The target was a TonB family protein from Spongiibacter pelagi, possibly a single domain of it, and the binder was a nanobody.

Target sequence: MAESKCPHDQGIYCPDIEAPRVTELKEGTVQIKYTVLPSGSVSDIEVLESTGDPRWVQAVTGTVHLWKYKKSQKEYKQEFKFSAVLGP

Starting nanobody: QVQLQQSGGGLVQAGGSLRLSCAASGRTSSGSITGWFRQAPGKEREFVGGIRSSSGSTTYADSVRGRFTISRDDAKATVYLQMNSLKPEDTAVYYCATLIFSIDTDTSGGSIIWGQGTQVTVSS

A model of the two together, with the target as the first chain:
């Protein structure tokens, strides 16, 4: 399984978000909030905002639930914004 | 910063072959897709084919299936479009594009990066 660096420095395993089907690359953004449990698992993913191609919502949320963070004594919340936009 | 550098292209007679290259400078995402698109004068840009970085699986538009082949060289971070049995209808500017997934604390996510384009002209 391919992976990127995680958002924020407490992440330890964050597989890459997979692009939707290849028939056309489309722009889009997805902003989420989620809970990192003491176990390091992600729970309670909430979509705060989405623009552009709506297929990015499932692509982002379907992968983020697999992310892992360092174990901790208390759960905490994180926000993350994914953007698939035209580069420089 | 990631950039896509295209090379190849040019003028070729019908029935001939060309190979286009799309080289990425910088970090790319293994979960991304690299696609080839083309745009002929006065027409909308159309999908030609693509390759998924994670699996190497390819997809082609019907108009090029069986004639064009996409491959990659991971060591060179380069995707190729081999175009065989070229027809005048294949004349267009060809673009590669890829999703670059990048994470940091203040900005994050992927960008769709387009190459600069290369002219392919097929004469009869």
């Amino acid at each position: 399984m391919a992976e990127s660096k995680c958002p924020h420095d407490q992440g330890i395993y964050c597989p890459d978000i997979e692009a939707p089907r290849v028939t056309e690359l489309k722009e889009g953004t997805v902003q989420i909030k989620y809970t990192v449990l003491p176990s390091g698992s992600v729970s309670d993913i909430e979509v705060l905002e989405s623009t552009g191609d709506p297929r990015w919502v499932q692509a982002v949320t379907g992968t983020v639930h697999l992310w892992k963070y360092k174990k901790s004594q208390k759960e905490y919340k994180q926000e993350f914004k994914f953007s698939a936009v035209l580069g420089p | 910063q990631v950039q896509l550098q295209q090379s190849g292209g040019g003028l070729v007679q019908a029935g001939g072959s060309l190979r286009l290259s799309c080289a990425a400078s910088g970090r790319t995402s293994s979960g991304s897709i690299t696609g080839w698109f083309r745009q002929a004068p006065g027409k909308e840009r159309e999908f030609v084919g693509g390759i998924r970085s994670s699996s190497g699986s390819t997809t082609y538009a019907d108009s090029v299936r069986g004639r064009f082949t996409i491959s990659r060289d991971d060591a060179k971070a380069t995707v190729y479009l081999q175009m065989n049995s070229l027809k005048p209808e294949d004349t267009a500017v060809y673009y590669c594009a890829t999703l670059i997934f990048s994470i940091d604390t203040d900005t994050s996510g992927g960008s769709i990066i387009w190459g600069q384009g290369t002219q392919v002209t097929v004469s009869s």

Residues are numbered sequentially along each chain, not by an antibody scheme. The site on the target combined a loop from Asp16 to Glu27, a strand from Phe80 to Leu86, the helix residue Trp56 and a stretch near the amino terminus. The starting nanobody met the loop mainly with CDR1, CDR2 and framework residues, while CDR3 made backbone hydrogen bonds along the strand. All structures and outcomes here came from computational prediction, not from laboratory measurement. Each mutant was built on the best design so far, called the baseline, and compared with it.

The first mutant combined Leu99Val and Ser111Thr in CDR3. Leu99 had rested against the target's Ala19, Trp56 and Ala84, while Ser111 had grazed its Val85. Predicted binding was essentially unchanged, and the baseline was kept. No reliable structure emerged to show how these conservative edits were accommodated.

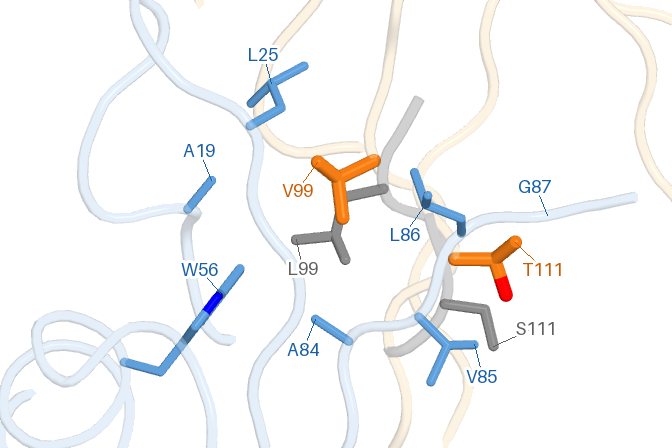
Leu99Val and Ser111Thr near target Ala19, Trp56 and Val85, with old side chains in gray, new ones in orange and target residues in blue. Here and below, any dashes link polar atoms that lie close in one sampled model; the text goes by what most predictions agree on, which may be fewer bonds.

Arg52Lys, Phe101Ile and Thr105Val came next. Arg52, in CDR2, had formed a salt bridge with target Glu18 and a hydrogen bond to the backbone of target Ala19. In CDR3, Phe101 had contacted the target's Ile17 and Phe82, and Thr105 had brushed its His8. The mutant was predicted to bind more weakly. Its placement was uncertain, and no single edit could be blamed.

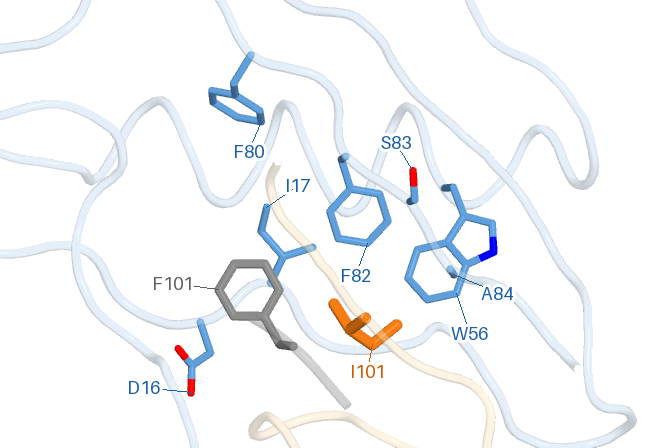
Phe101Ile beside target Ile17, Trp56 and Phe82.

Phe101Pro was paired with Ile112Leu, also in CDR3. Phe101 had touched target Ile17 and Phe82. Ile112 had lain against the target's Leu25 to Glu27, Ala84 and Val85, with backbone bonds to its Val85 and Gly87. Predicted affinity fell, and the new contacts could not be trusted. Proline's rigid backbone or leucine's different branching may have been responsible.

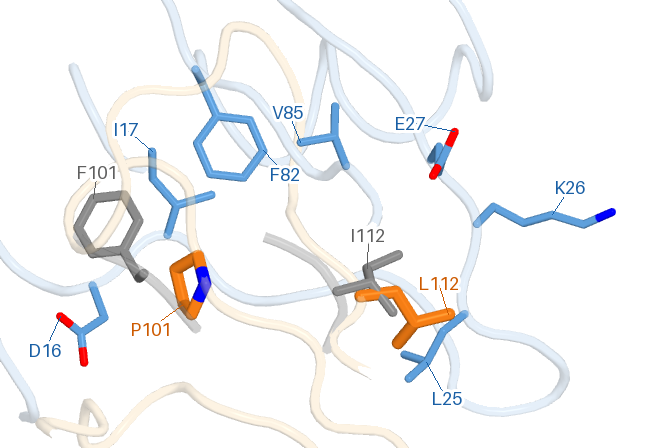
Ile112Leu and Phe101Pro laid onto the baseline pose, near target Ile17, Leu25, Phe82 and Val85.

In CDR2, Arg52Leu removed the charge facing target Glu18, and Thr59Ser trimmed a side chain that had touched target Val22. The pair was predicted to impair binding. No dependable structure resulted, but leucine cannot make a salt bridge, which offered one plausible cause.

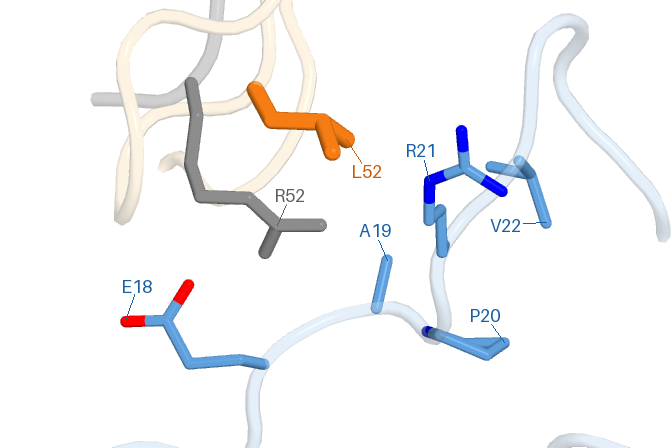
Arg52Leu beside target Glu18, Ala19 and Val22.

Asp104Ser and Ser111Ile changed peripheral CDR3 residues: Asp104 had no lasting partner, and Ser111 only skimmed target Val85. Predicted binding was improved, and both edits entered the baseline. Ser104 lightly touched target Pro7, Ile111 brushed target Val85 to Gly87, and the binder's Phe37 lost contact with target Leu25. These contacts did not explain the gain.

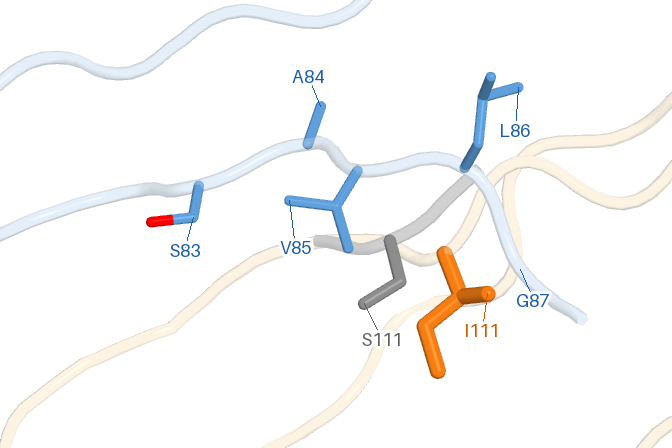
Ser111Ile alongside target Val85, Leu86 and Gly87.

Thr107Glu and Ser108Asp placed neighboring acids in CDR3. Thr107 had grazed the target's Pro7, Phe80 and Lys81, and Ser108 had leaned on its Phe80. The combination was predicted to be deleterious. The geometry remained unclear, although carboxylates beside an aromatic surface may have been costly to strip of water.

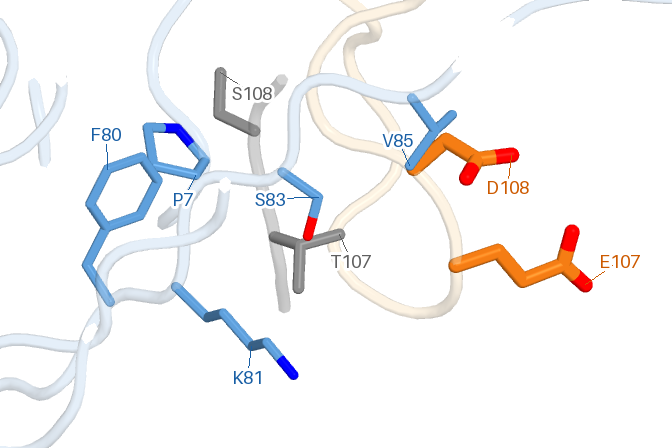
Ser108Asp and Thr107Glu laid onto the baseline pose, near target Pro7, Phe80 and Lys81.

Another mutant joined Arg52Asn with Ile112Thr. In this baseline, Arg52 had engaged the target's Glu18, Ala19, Pro20 and Val22, while Ile112 had bridged the target's loop at Leu25 and strand at Val85. Predicted affinity fell sharply. With no trustworthy pose, the likely costs could only be inferred: a lost charge pair and a smaller, more polar side chain in a hydrophobic contact.

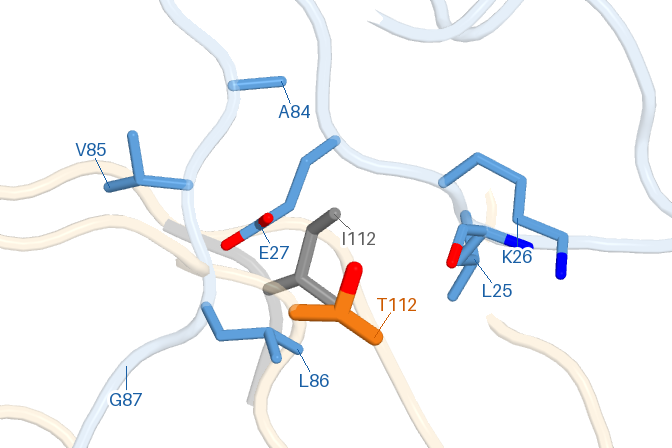
Ile112Thr laid onto the baseline pose, among target Leu25, Lys26, Val85 and Leu86.

Arg52Val altered the partner of target Glu18 on its own. It was predicted to bind more weakly. Although its contacts were unresolved, this single edit showed that arginine was preferred, probably for its reach, positive charge and hydrogen bonding.

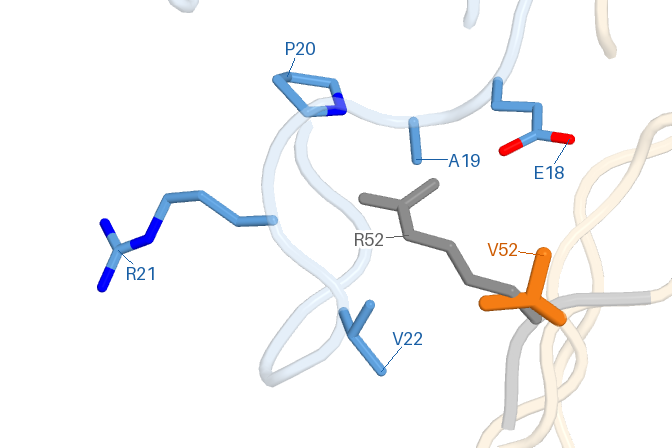
Arg52Val facing target Glu18 to Val22.

Phe101Leu and Ser108Gly shrank residues that had been touching target Asp16 and Phe80, respectively. The mutant was predicted to bind more tightly and became the baseline. Leu101 met target Phe82, and Gly108 made backbone hydrogen bonds with target Lys81 and Ser83. The binder's Thr105 and Asp106 gained backbone bonds to target His8 and Lys81, respectively. Fuller backbone pairing probably helped, though neither edit could be credited alone.

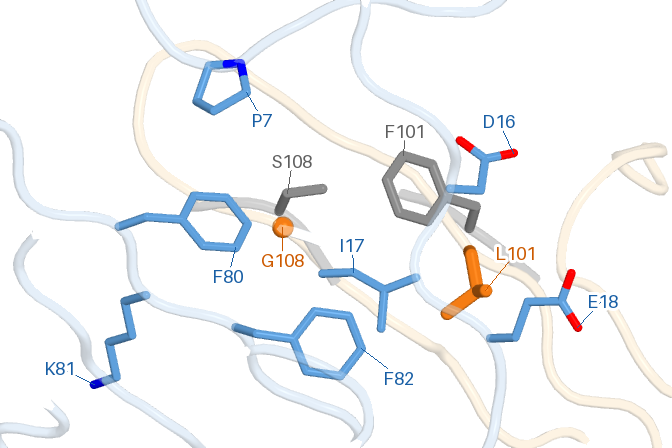
Ser108Gly and Phe101Leu near target Asp16, Phe80, Lys81 and Phe82.

Leu101Pro, Gly108Ser and Ile112Leu were then combined. Leu101 had touched target Phe82, Gly108 had paired with the target strand, and Ile112 had sat between that strand and target Leu25. Predicted binding was greatly reduced. The complex could not be modelled with confidence, and any of the edits might have disturbed the fit along the strand.

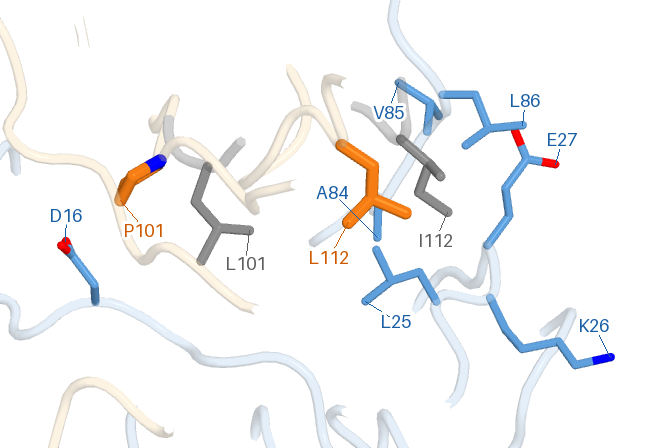
Ile112Leu and Leu101Pro with target Asp16, Leu25, Val85 and Leu86.

Leu101Val, Ile103Tyr and Gly110Tyr also lay within CDR3. Leu101 had contacted target Phe82 and Ile103 target Pro7, while Gly110 had offered only backbone bonds to target Ser83 and Val85. Predicted affinity rose sharply, and all three edits were carried forward. Tyr110 kept those bonds, settled against target Trp56 and Phe82, and hydrogen-bonded to the backbone of target Ile17. Val101 had no stable contact, and Tyr103 only grazed target Lys5 and Asp16. CDR1 gained hydrogen bonds to target Asp16 and Ala19, while the binder's Leu99 left target Ala19 and Trp56. Tyr110 appeared to fill a hydrophobic recess, but its share of the gain was not isolated.

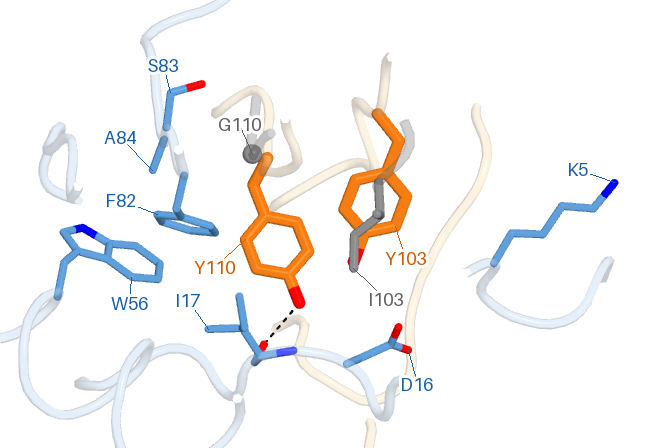
Gly110Tyr and Ile103Tyr among target Lys5, Asp16, Ile17, Trp56 and Phe82.

Tyr110Leu replaced the ring that had reached target Ile17, Trp56 and Phe82. It was predicted to bind much more weakly. Leucine kept the backbone pairing and touched target Trp56, Phe82 and Ala84, but the bond to target Ile17 disappeared, as did the recently gained CDR1 bonds. Hydrophobic contact alone thus seemed a poor substitute for a ring tipped with a hydroxyl.

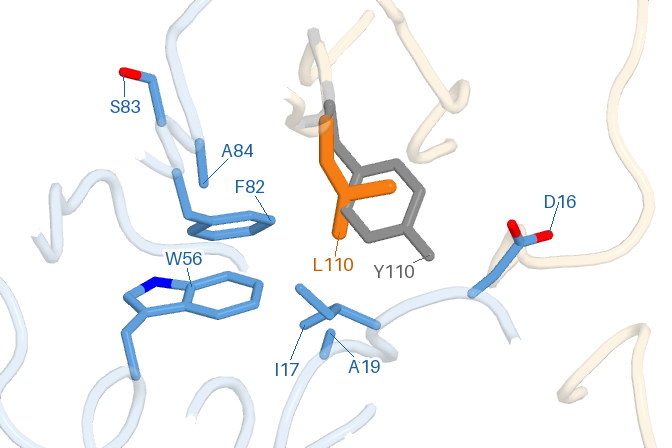
Tyr110Leu beside target Ile17, Trp56, Phe82 and Ala84.

Gly108Ser restored the original side chain where glycine had paired with target Lys81 and Ser83. The edit was predicted to be strongly deleterious. Serine retained that pairing and touched target Phe80, yet CDR1 lost hydrogen bonds to target Asp16 and Ala19. The local contacts did not account for the loss, which may have reflected a subtle change in how the nanobody sat.

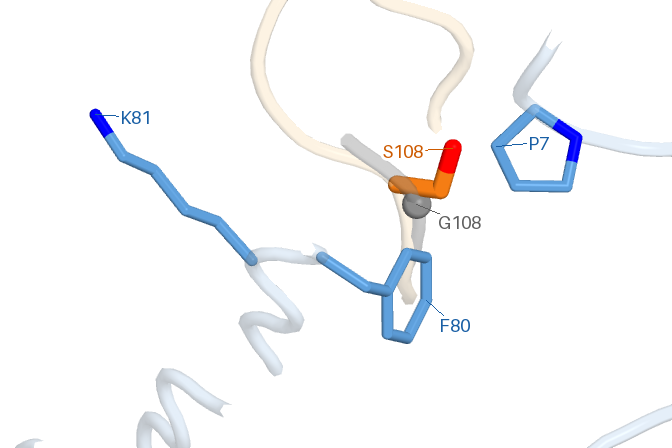
Gly108Ser near target Pro7, Phe80 and Lys81.

Ser104Ile, Gly108Ala and Ile112Leu followed. Ser104 had brushed target Pro7, Gly108 had bonded to target Lys81 and Ser83, and Ile112 had contacted target Leu25 to Glu27, Val85 and Leu86. Predicted affinity fell steeply. Ile104 found no lasting partner, Ala108 reached target Phe80 but lost the bond to Lys81, and Leu112 no longer packed against target Glu27 or Val85. Either loss could have contributed.

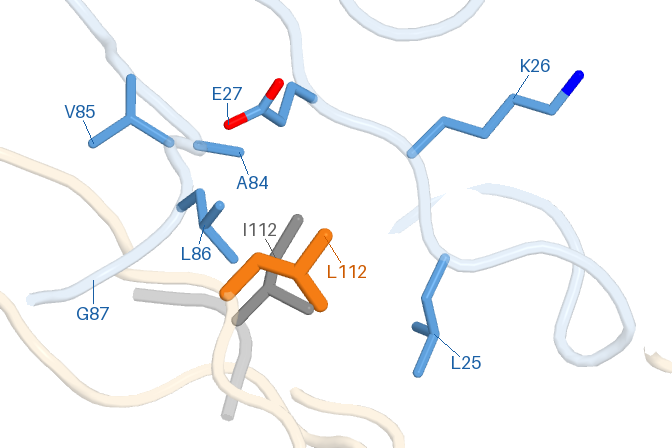
Ile112Leu among target Leu25, Glu27, Val85 and Leu86.

Ile33Asp in CDR1 accompanied Asp106Met in CDR3. Ile33 had covered the target's Ala19, Val22 and Leu25, while Asp106 had touched its His8 and bonded to its Lys81 backbone. The edits were predicted to impair binding severely. Met106 made backbone bonds with target Pro7 and Lys81, but Asp33 scarcely reached the hydrophobic patch, and CDR1 lost bonds to target Asp16. A charge against nonpolar residues was the likelier cause, though it was not tested alone.

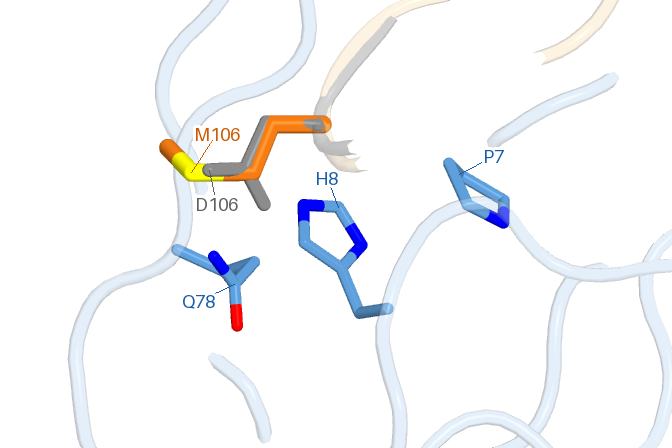
Asp106Met near target Pro7, His8 and Gln78.

Ala97Ser added a hydroxyl at the base of CDR3, where alanine had lightly touched target Leu25. Predicted binding was reduced. Serine made the same faint contact, leaving no clear explanation, although a polar group may have suited this nonpolar neighbor less well.

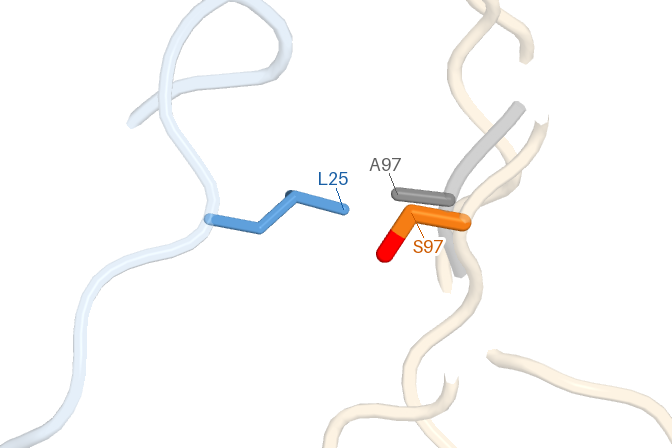
Ala97Ser beside target Leu25.

Ile112Leu was next made alone, at the residue wedged between the target's Leu25 to Glu27 and its Val85 and Leu86. The mutant was predicted to bind far more weakly. Leucine preserved the backbone bonds but packed only against target Leu25 and Leu86, and the binder's Phe37 lost target Thr23. Since the two side chains are isomers, shape probably mattered, with isoleucine's beta branch fitting better.

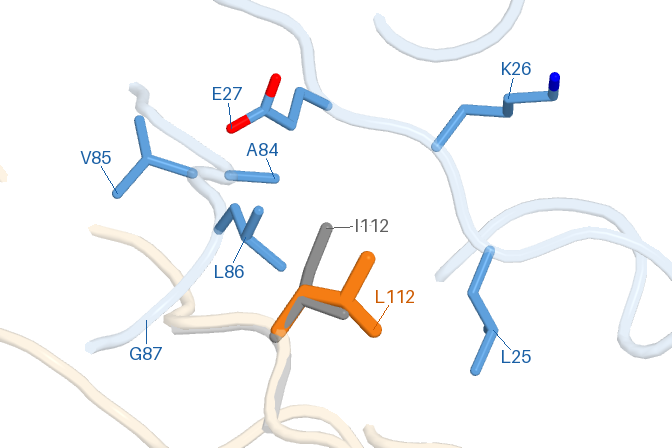
Ile112Leu between target Leu25 to Glu27 and Ala84 to Gly87.

Gly108Phe introduced a large ring where glycine had made only backbone bonds to target Lys81 and Ser83. The edit was predicted to be beneficial and joined the baseline. Phe108 lay against target Cys6, Pro7 and Phe80, keeping the bond to Ser83 but not to Lys81. The binder's Ser29, Ala97 and Tyr103 gained packing contacts, while its Ser30 lost bonds to target Asp16. The ring apparently buried enough surface to repay the loss of glycine, as serine had not.

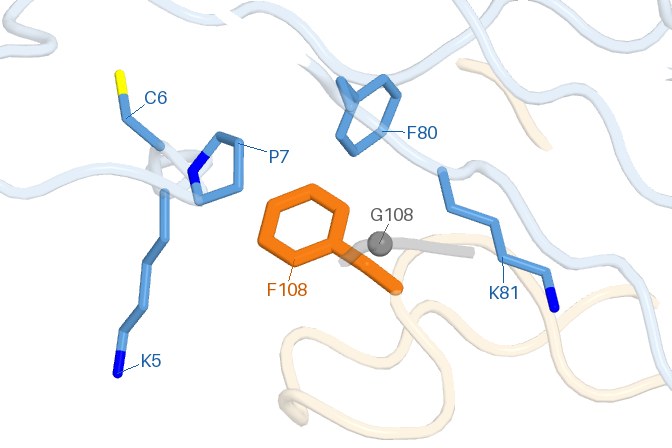
Gly108Phe beside target Cys6, Pro7 and Phe80.

Arg52Gln was combined with Thr98Phe in CDR3. Arg52 had held target Glu18 and Ala19, whereas Thr98 had only skimmed target Leu25. Predicted binding was greatly reduced. The nanobody shifted, leaving Gln52 in faint contact with target Asp16 and Glu18 and Phe98 without a steady partner. CDR3 gained contacts with target Lys81 and Gly87, but CDR1 lost others with target Asp16 and Ala19. Losing the salt bridge was a likely cause, consistent with the other Arg52 replacements, though the bulk of Phe98 may have contributed.

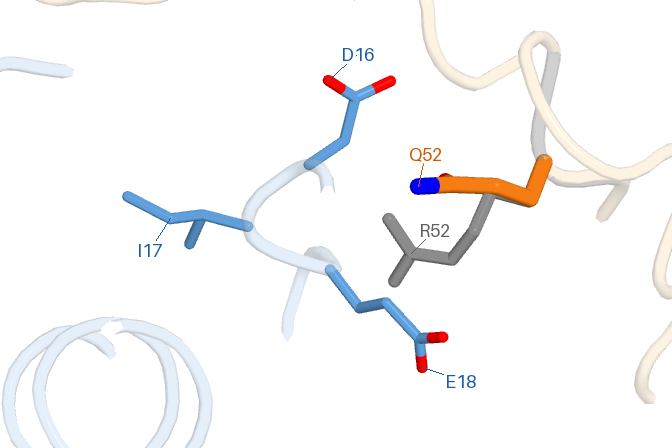
Arg52Gln near target Asp16, Ile17 and Glu18, with the baseline binder laid onto the new pose.

The best design was the baseline established by Gly108Phe. It differed from the start by Phe101Val, Ile103Tyr, Asp104Ser, Ser108Phe, Gly110Tyr and Ser111Ile, all in CDR3. Its interface was confidently modelled, and it was predicted to bind much more tightly than the starting nanobody.

Final sequence: QVQLQQSGGGLVQAGGSLRLSCAASGRTSSGSITGWFRQAPGKEREFVGGIRSSSGSTTYADSVRGRFTISRDDAKATVYLQMNSLKPEDTAVYYCATLIVSYSTDTFGYIIIWGQGTQVTVSS

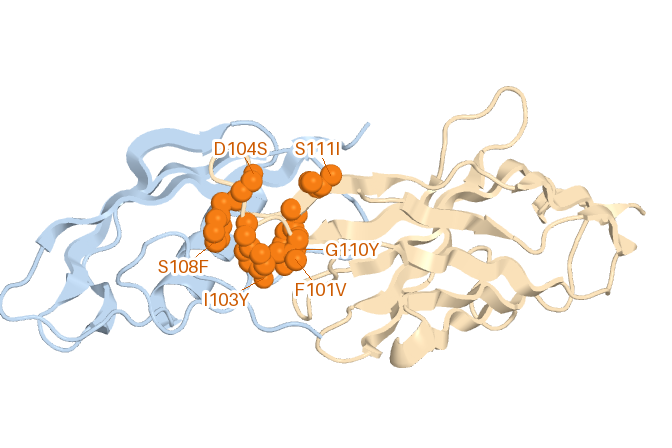
The final complex, with the target in pale blue, the binder in pale orange and side chains that differ from the start as orange spheres.

Taken together, the predictions favored a CDR3 that paired its backbone with the target strand and anchored it with well-fitted side chains. These were tyrosine at binder position 110, reaching target Trp56, Phe82 and the Ile17 backbone; isoleucine at 112, between target Leu25 and Val85; and phenylalanine at 108, over target Cys6, Pro7 and Phe80, with glycine the next best choice. Along the target loop, they favored binder Arg52 opposite Glu18, nonpolar binder residues at 97 and probably 33 near Leu25, and CDR1 hydrogen bonds to Asp16 and Ala19. Binder positions 101, 103, 104 and 111 changed only alongside others, so their individual preferences remained uncertain. The predictions argued against replacing Arg52, against leucine at 110 or 112 and against serine at 97 or 108. More tentatively, they disfavored proline at 101 and acidic side chains facing the target's hydrophobic patches.